Biochemist: The target is a ParB N-terminal domain-containing protein: MIKYCFNDKSVSFKLADLTYTKKLPTNFQISKKYTQIKSTILAIGLVEPILVFIDRTDNSVKILDGHLRVEALKDLGEDKVNCLISTTYDTYTPNKKLTG

The starting antibody Fv, numbered sequentially along each chain, is: VH: EVQLQESGPSLVKPSQTLSLTCSVTGDSITYDEWSWIRKFPGNKLEYMGYIDYKGETYYHPSLKSRISITRDTSKNQYYLQLNSVTTEDTATYYCAREGLEYWGQGTSVTVSS VL: DIVLTQSPATLSVTPGDSVSLSCRASQSIILVLHWYQQKSHESPRLLIKYAEDLASGIPSRFSGSGSGTDFTLSINSVETEDFGMYFCQQTIRLPETFGGGTKLEIK

In silico complex, binder last:
């Protein structure tokens, strides 16, 4: 049985309450990847939820995966986003597909 | 499915060490966080600390000088040791998995002469 | 430490009444607040996680709301099995803390 490192249900967080864990490149807004992310969200919505971790050492909700999607949602005027909460920061593998 | 069960003495004398065991079935203590929580007379709940999947611990600051949480992964058990107890440590002690849903039955511990 | 203040301390009702229980945090906990029920001689039972997500097996008459510092647990049409203690818990900051509880009792 594969152990899932997530809460079984997504939770809707305010975009303003999410803390970034990496710095995005200065001109990311003009990249082809970012443009396609925005276009996909406009066309079919957010397909994958944002992955987050609750960091009790500094009282923050940190983005583990989905920084560009969060930026795109902000650009599109959204206030909230559905997130999956990771049960641990260390066991997350960035490109691993997860059920749910 | 996941079950936690506390065991240990129900009576401890002042100045002695309280030692409790949490036996876990249906899940491995090498995942997530495993906590000790106590409820005082009068229904006040206090989070005491945890041991995580890496074996690293956190202790409530008010207990830090007296508390130890350890584990034995081969037995799938984790332990609470509270030194130098007083009557103020009389409480029901719970083990719990930090995933919110899984608590042991609790074990009542009285500290008395 | 984040202090959770629950009110009222005691709530006396007749079965069939609808009630709301309050939990207020001393600083923002975003939505990382959970609600528990505890009856005499039992362990705490999770009702609501992350402010509004109903836990598995919990009747739909229970609901939660709120974010930031002000949170509410609602019970629509209280049943006799609902009497007991209710606690809120925050898990965004160590040490994790619990509210002082609300006792729901029969009038």
């Amino acid at each position: 049985m594969i152990k899932y490192c997530f809460n079984d249900k997504s939770v809707s967080f305010k975009l303003a309450d999410l803390t970034y864990t990496k710095k995005l490149p200065t001109n990311f807004q003009i990249s082809k990847k970012y443009t396609q992310i925005k276009s996909t969200i406009l066309a079919i919505g957010l397909v994958e939820p944002i992955l987050v971790f609750i960091d009790r050492t500094d009282n923050s909700v940190k983005i583990l995966d989905g920084h560009l999607r969060v930026e795109a949602l902000k650009d599109l005027g959204e206030d909230k986003v559905n997130c999956l909460i990771s049960t641990t920061y260390d066991t997350y593998t960035p490109n691993k597909k997860l059920t749910g | 499915e996941v079950q936690l069960q506390e065991s240990g003495p129900s009576l401890v004398k002042p100045s002695q060490t309280l030692s409790l065991t949490c036996s876990v079935t249906g899940d491995s203590i090498t995942y997530d966080e495993w906590s000790w929580i106590r409820k005082f007379p009068g229904n006040k709940l206090e989070y005491m600390g945890y041991i995580d999947y890496k074996g690293e611990t956190y202790y409530h600051p008010s207990l830090k000088s007296r508390i130890s949480i350890t584990r034995d992964t081969s037995k799938n058990q984790y332990y609470l040791q509270l030194n130098s107890v007083t009557t103020e440590d009389t409480a029901t002690y719970y083990c719990a998995r930090e995933g919110l849903e899984y608590w042991g039955q609790g074990t009542s511990v009285t500290v008395s002469s | 430490d984040i202090v959770l203040t629950q009110s009222p301390a005691t709530l006396s009702v007749t079965p069939g009444d609808s009630v709301s229980l309050s939990c207020r945090a001393s600083q923002s906990i975003i939505l990382v607040l959970h609600w528990y029920q505890q009856k005499s001689h039992e362990s705490p039972r999770l009702l609501i996680k992350y402010a509004e997500d109903l836990a598995s097996g919990i009747p739909s008459r229970f609901s939660g709301s709120g974010s930031g510092t002000d949170f509410t647990l609602s019970i629509n049409s209280v049943e006799t099995e609902d009497f007991g203690m209710y606690f809120c818990q925050q898990t965004i900051r160590l040490p994790e803390t619990f509210g002082g509880g609300t006792k729901l009792e029969i009038k």

Structural biologist: The structures and binding changes all come from computed predictions, not measurements.

Biochemist: VH Tyr53 hydrogen-bonds to target Asp90, and VL Leu31 rests on target Val11 and Phe13. With Tyr53 to Asn and Leu31 to Trp, does binding drop?

Structural biologist: Yes, predicted binding drops sharply, and no reliable pose emerges. Asparagine may fall short of Asp90, or tryptophan may crowd the hydrophobic patch.

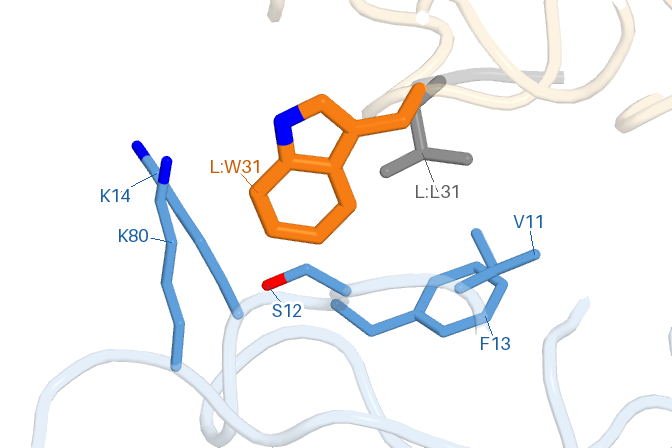
VL Leu31 to Trp, with the old side chain gray, the new one orange, and target residues including Val11 and Phe13 blue. Each close-up shows one of several predicted models, with close polar atoms joined by dashes; the description keeps to bonds found in a majority of the models.

Biochemist: VH Asp27 and Lys54 form salt bridges with target Lys3 and Asp90, respectively; VL Thr91 grazes target Ile54 and Arg56. Should I expect Asp27 to Thr, Lys54 to Arg and Thr91 to Val to change binding?

Structural biologist: Yes, much for the worse in the prediction. Threonine removes a charge and arginine reshapes one, but without a dependable pose the cause is unclear.

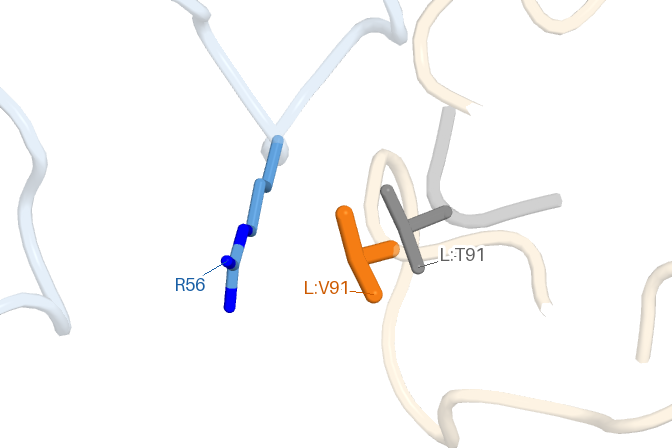
VL Thr91 to Val beside target Arg56.

Biochemist: VL Tyr50 covers target Val11, Ile54 and Ile85, and VL Leu94 lies against target Arg56. Is binding preserved, improved or reduced following Tyr50 to Leu and Leu94 to Glu?

Structural biologist: Greatly reduced, as modelled, with no trustworthy placement. Glutamate could complement arginine, but the lost nonpolar surface at either position may matter more.

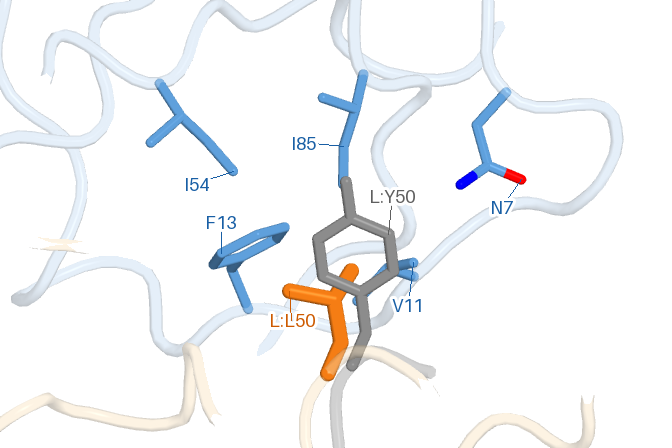
VL Tyr50 to Leu, laid onto the earlier pose, with target Val11, Ile54 and Ile85.

Biochemist: Take VH Asp27 to Arg, VL Tyr50 to Trp and VL Ile92 to Pro. The originals touch the target's Lys3, hydrophobic patch and Asn59, respectively. Which way does binding move?

Structural biologist: Steeply downward, by prediction, and the pose is uncertain. Arginine might repel Lys3, tryptophan might be too large, or proline might distort its loop.

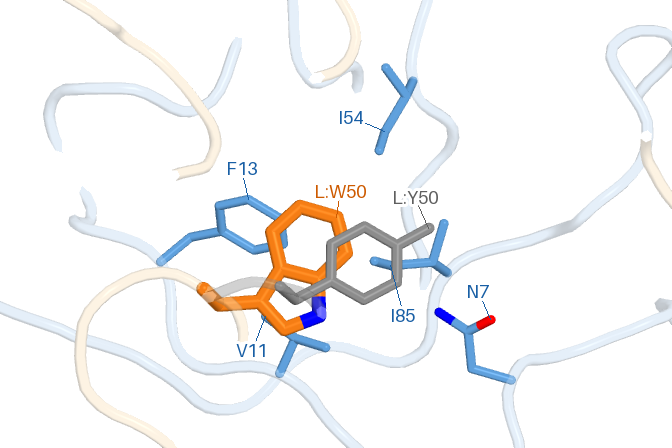
VL Tyr50 to Trp near target Val11, Ile54 and Ile85.

Biochemist: VH Glu33 forms a salt bridge with target Arg56, and VL Ile92 touches target Asn59. Do Glu33 to Asp and Ile92 to Val strengthen or weaken the complex?

Structural biologist: They greatly weaken the modelled complex, leaving no convincing arrangement. Both replacements keep their chemistry but lose a carbon, suggesting that reach matters at one site or both.

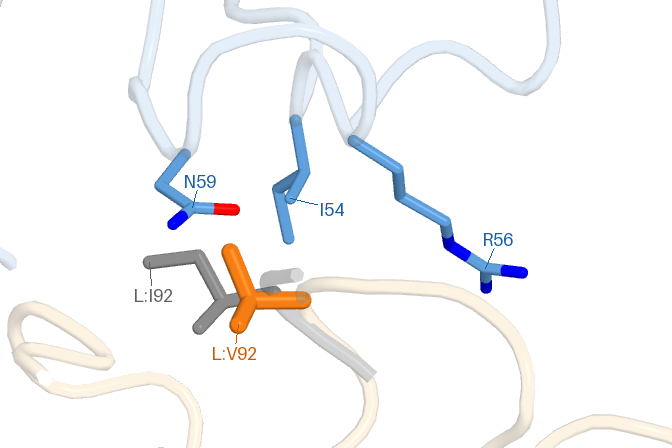
VL Ile92 to Val with target Ile54, Arg56 and Asn59.

Biochemist: VH Asp32 pairs with target Lys3, while VH Tyr50 brushes target Arg56. Good or bad for binding: Asp32 to His with Tyr50 to Phe?

Structural biologist: Good, according to the prediction, making this the best design so far. The pose shifts, His32 lies against target Tyr89, and Phe50 still only brushes Arg56. Ring packing may outweigh the lost salt bridge, though neither replacement is tested alone.

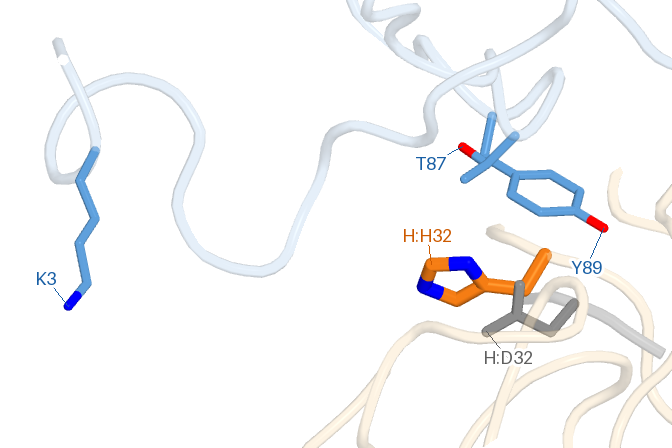
VH Asp32 to His with target Lys3, Thr87 and Tyr89.

Biochemist: In that design, VH Glu33 pairs with target Arg56, VH Tyr53 meets target Tyr89, and VL Leu31 covers target Val11 and Phe13. Judge Glu33 to Pro, Tyr53 to Pro and Leu31 to Gln: does binding drop?

Structural biologist: Yes, it is predicted to drop. In a shifted pose, Pro33 touches target Tyr92, Pro53 has no steady partner, and Gln31 hydrogen-bonds to the target's Ser12 backbone while touching Phe13. VH Phe50 gains packing against target Tyr92 and Thr93, and VH Asp52 hydrogen-bonds to Thr93. These gains may not repay the lost salt bridge and aromatic contact.

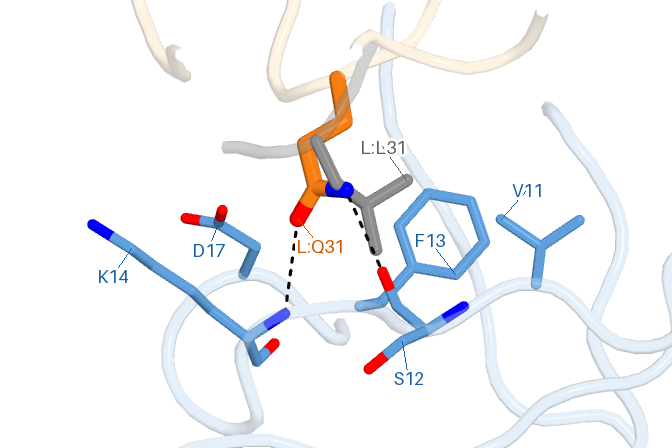
VL Leu31 to Gln with target Val11, Ser12 and Phe13.

Biochemist: VH Glu33 to Ile and VL Tyr50 to His alter the partners of target Arg56 and of target Val11, Ile54 and Ile85. Should binding stay intact or change?

Structural biologist: Expect a large change for the worse. No credible pose forms, perhaps because isoleucine cannot make the salt bridge and histidine is small and polar for that patch.

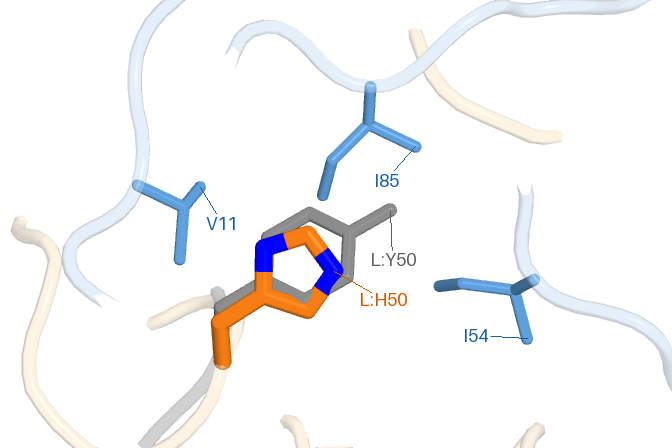
VL Tyr50 to His, laid onto the earlier pose, with target Val11, Ile54 and Ile85.

Biochemist: VH Phe50 skims target Arg56, VL Leu94 presses against it, and VL Tyr50 covers the hydrophobic patch. Is binding preserved, improved or reduced after Phe50 to Leu, Leu94 to Phe and Tyr50 to Phe?

Structural biologist: Predicted binding is much reduced, with no reliable placement. The tyrosine hydroxyl may matter, or the altered shapes may fit poorly around Arg56.

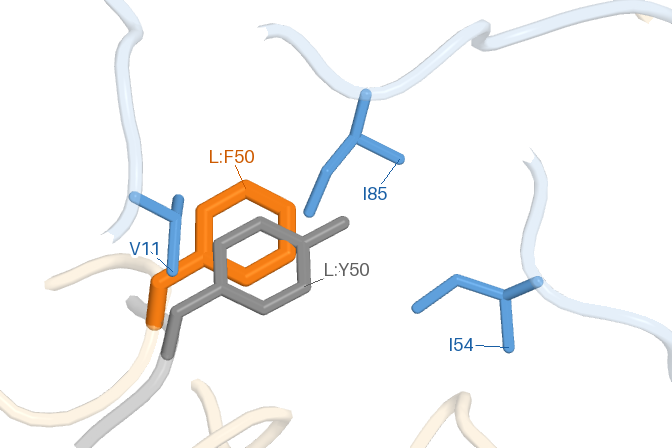
VL Tyr50 to Phe near target Val11, Ile54 and Ile85.

Biochemist: VH Tyr31 scarcely reaches target Tyr89, and VL Glu96 forms a salt bridge with target Arg56. Which direction does binding take with Tyr31 to Thr and Glu96 to Tyr?

Structural biologist: Downward: computed binding deteriorates badly. The pose moves, Thr31 grazes target Lys3, and VL Asp53 meets target Lys9. Tyr96 lies against Arg56 and hydrogen-bonds to it, but its bulk may unsettle the fit.

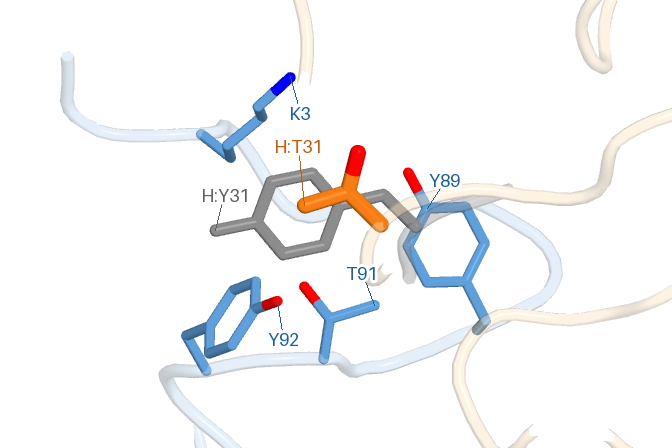
VH Tyr31 to Thr with target Lys3 and Tyr89.

Biochemist: VL Asp53 lightly touches target Ser10 and Val11, and VL Arg93 rests on target Asn59. Do Asp53 to Val and Arg93 to Asn strengthen or weaken the complex?

Structural biologist: They strengthen it in the prediction, and both are carried forward. Val53 packs against target Lys9, and Asn93 adds a hydrogen bond to its Asn59 contact. VH Glu98 gains target Thr87, while VL Tyr50 loses target Ile54. Valine may suit lysine's hydrocarbon stem, or the paired amides may supply the gain.

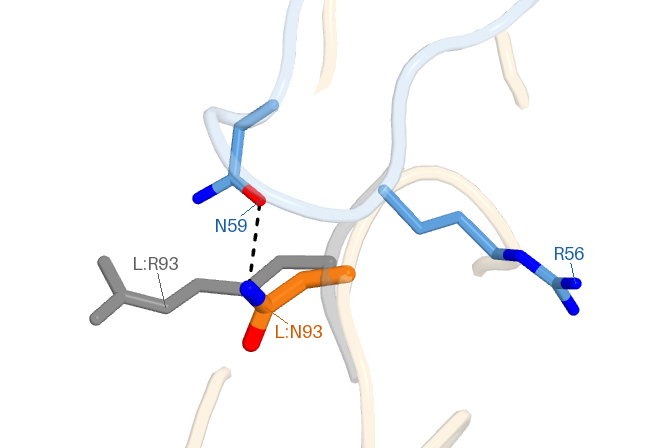
VL Arg93 to Asn with target Arg56 and Asn59.

Biochemist: Now VL Ile30 contacts target Phe13, Asp17 and Val61, and VL Tyr50 contacts target Val11 and Ile85. Good or bad: Ile30 to Gln with Tyr50 to Leu?

Structural biologist: Very bad for predicted binding, and the pose is unresolved. Added polarity and a missing ring could each undermine hydrophobic packing.

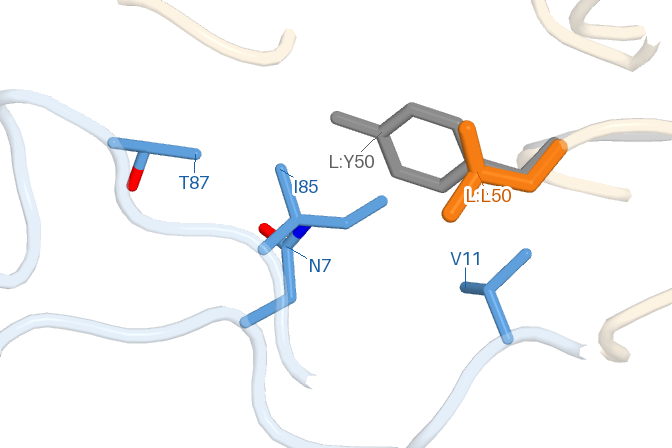
VL Tyr50 to Leu, laid onto the earlier pose, with target Val11 and Ile85.

Biochemist: VL Val53 touches target Lys9, the VL Leu54 backbone hydrogen-bonds to it, and VL Leu94 meets target Arg56. With Val53 to Thr, Leu54 to Thr and Leu94 to Val, does binding drop?

Structural biologist: Yes, modelled binding drops. Those contacts all persist, so they explain little, although VH Tyr53 loses its packing against target Thr88.

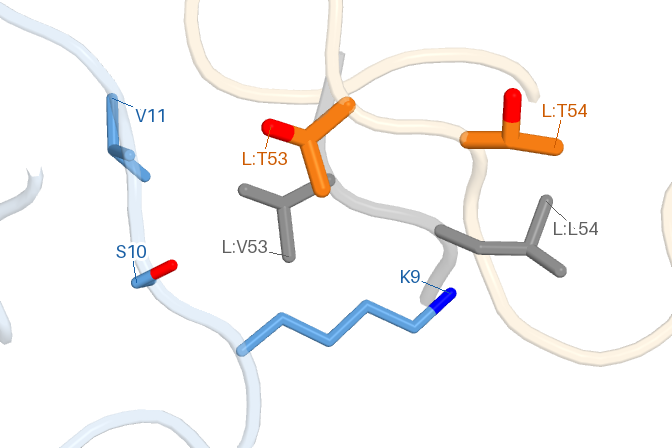
VL Val53 to Thr and Leu54 to Thr with target Lys9, Ser10 and Val11.

Biochemist: VH His32 touches target Tyr89, VL Ile30 target Phe13, Asp17 and Val61, and VL Val53 target Lys9. Should His32 to Leu, Ile30 to His and Val53 to His leave binding intact?

Structural biologist: No, it is predicted to get far worse. Leu32 moves to target Thr87 and His53 to target Val11. His30 keeps Asp17 and hydrogen-bonds to the target's Asn59 backbone, but leaves Phe13 and Val61. VL Leu31 also loses Val11, and VL Asn93 its hydrogen bond to Asn59. Poorer hydrophobic coverage is a plausible cause.

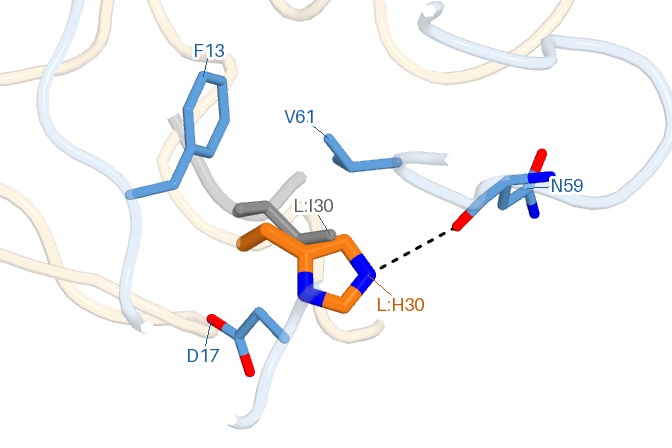
VL Ile30 to His with target Phe13, Asp17, Asn59 and Val61.

Biochemist: VH Tyr31 has no steady partner, VL Leu31 covers target Val11 and Phe13, and VL Glu96 pairs with target Arg56. Is binding preserved, improved or reduced following Tyr31 to Glu, Leu31 to Val and Glu96 to Ser?

Structural biologist: Improved, as computed, so this becomes the best design so far. Val31 keeps only Phe13, and neither Glu31 nor Ser96 makes a lasting target contact. The contacts don't explain the gain, but that salt bridge appears dispensable here.

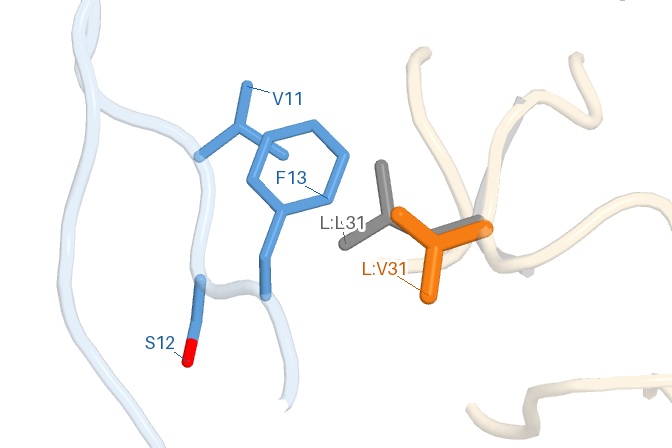
VL Leu31 to Val with target Val11, Ser12 and Phe13.

Biochemist: VL Asn93 rests on target Asn59, and VL Leu94 on target Arg56. Which way does binding go with Asn93 to Ile and Leu94 to Val?

Structural biologist: Sharply downward in the prediction. The pose shifts, Ile93 still meets Asn59, and VL Ile92 gains target Ile54. Val94 only skims Arg56 and Asn59, so the shorter side chain may hold the arginine less securely.

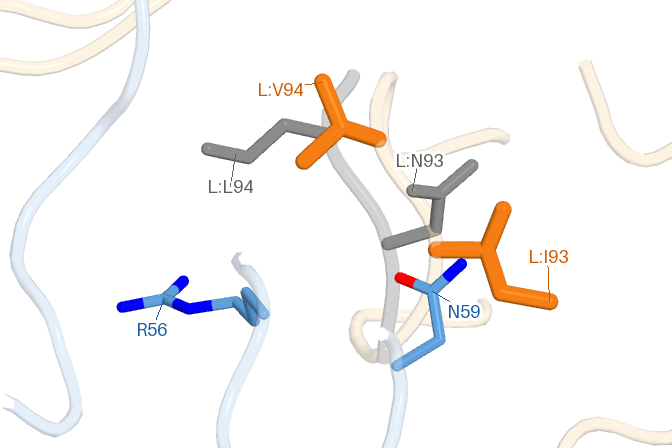
VL Asn93 to Ile and Leu94 to Val with target Arg56 and Asn59.

Biochemist: VL Tyr50 sits on target Val11 and Ile85, and VL Leu94 on target Arg56. Do Tyr50 to Ile and Leu94 to Trp strengthen or weaken the complex?

Structural biologist: They severely weaken the predicted complex, leaving no dependable pose. Isoleucine lacks tyrosine's ring and hydroxyl, and tryptophan may crowd Arg56.

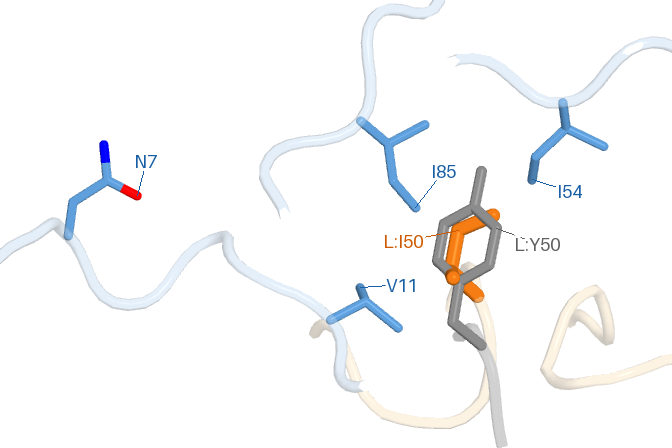
VL Tyr50 to Ile near target Val11, Ile54 and Ile85.

Biochemist: Which design is best overall?

Structural biologist: The one combining VH Tyr31 to Glu, Asp32 to His and Tyr50 to Phe with VL Leu31 to Val, Asp53 to Val, Arg93 to Asn and Glu96 to Ser. It has a confidently modelled interface and far better predicted binding than the start: VH: EVQLQESGPSLVKPSQTLSLTCSVTGDSITEHEWSWIRKFPGNKLEYMGFIDYKGETYYHPSLKSRISITRDTSKNQYYLQLNSVTTEDTATYYCAREGLEYWGQGTSVTVSS VL: DIVLTQSPATLSVTPGDSVSLSCRASQSIIVVLHWYQQKSHESPRLLIKYAEVLASGIPSRFSGSGSGTDFTLSINSVETEDFGMYFCQQTINLPSTFGGGTKLEIK

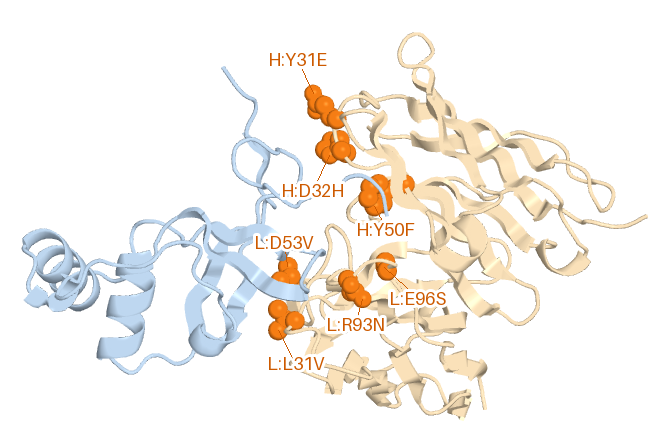
The whole final complex, with the target pale blue, the binder pale orange, and side chains that differ from the start as orange spheres.

Biochemist: What does this target want from a binder?

Structural biologist: The predictions favor hydrophobic cover for its strands and nearby loop: VL Ile30 and Val31 on target Phe13, VL Val32 on target Ile54, and VL Tyr50 on target Val11 and Ile85. Around target Arg56, they favor an acid, VH Glu33, with nonpolar support from VH Phe50 and VL Leu94. Target Asp90 takes a hydrogen bond from VH Tyr53 and a salt bridge from VH Lys54, while target Asn59 sits against VL Ile92 and the small amide of VL Asn93.

They disfavor every variant that replaces VL Tyr50, VL Leu94 or VH Glu33, even conservatively, as well as those with polar residues at VL position 30 or large rings at VL positions 31 and 96. Because the replacements always come in groups, each single-position preference remains an inference.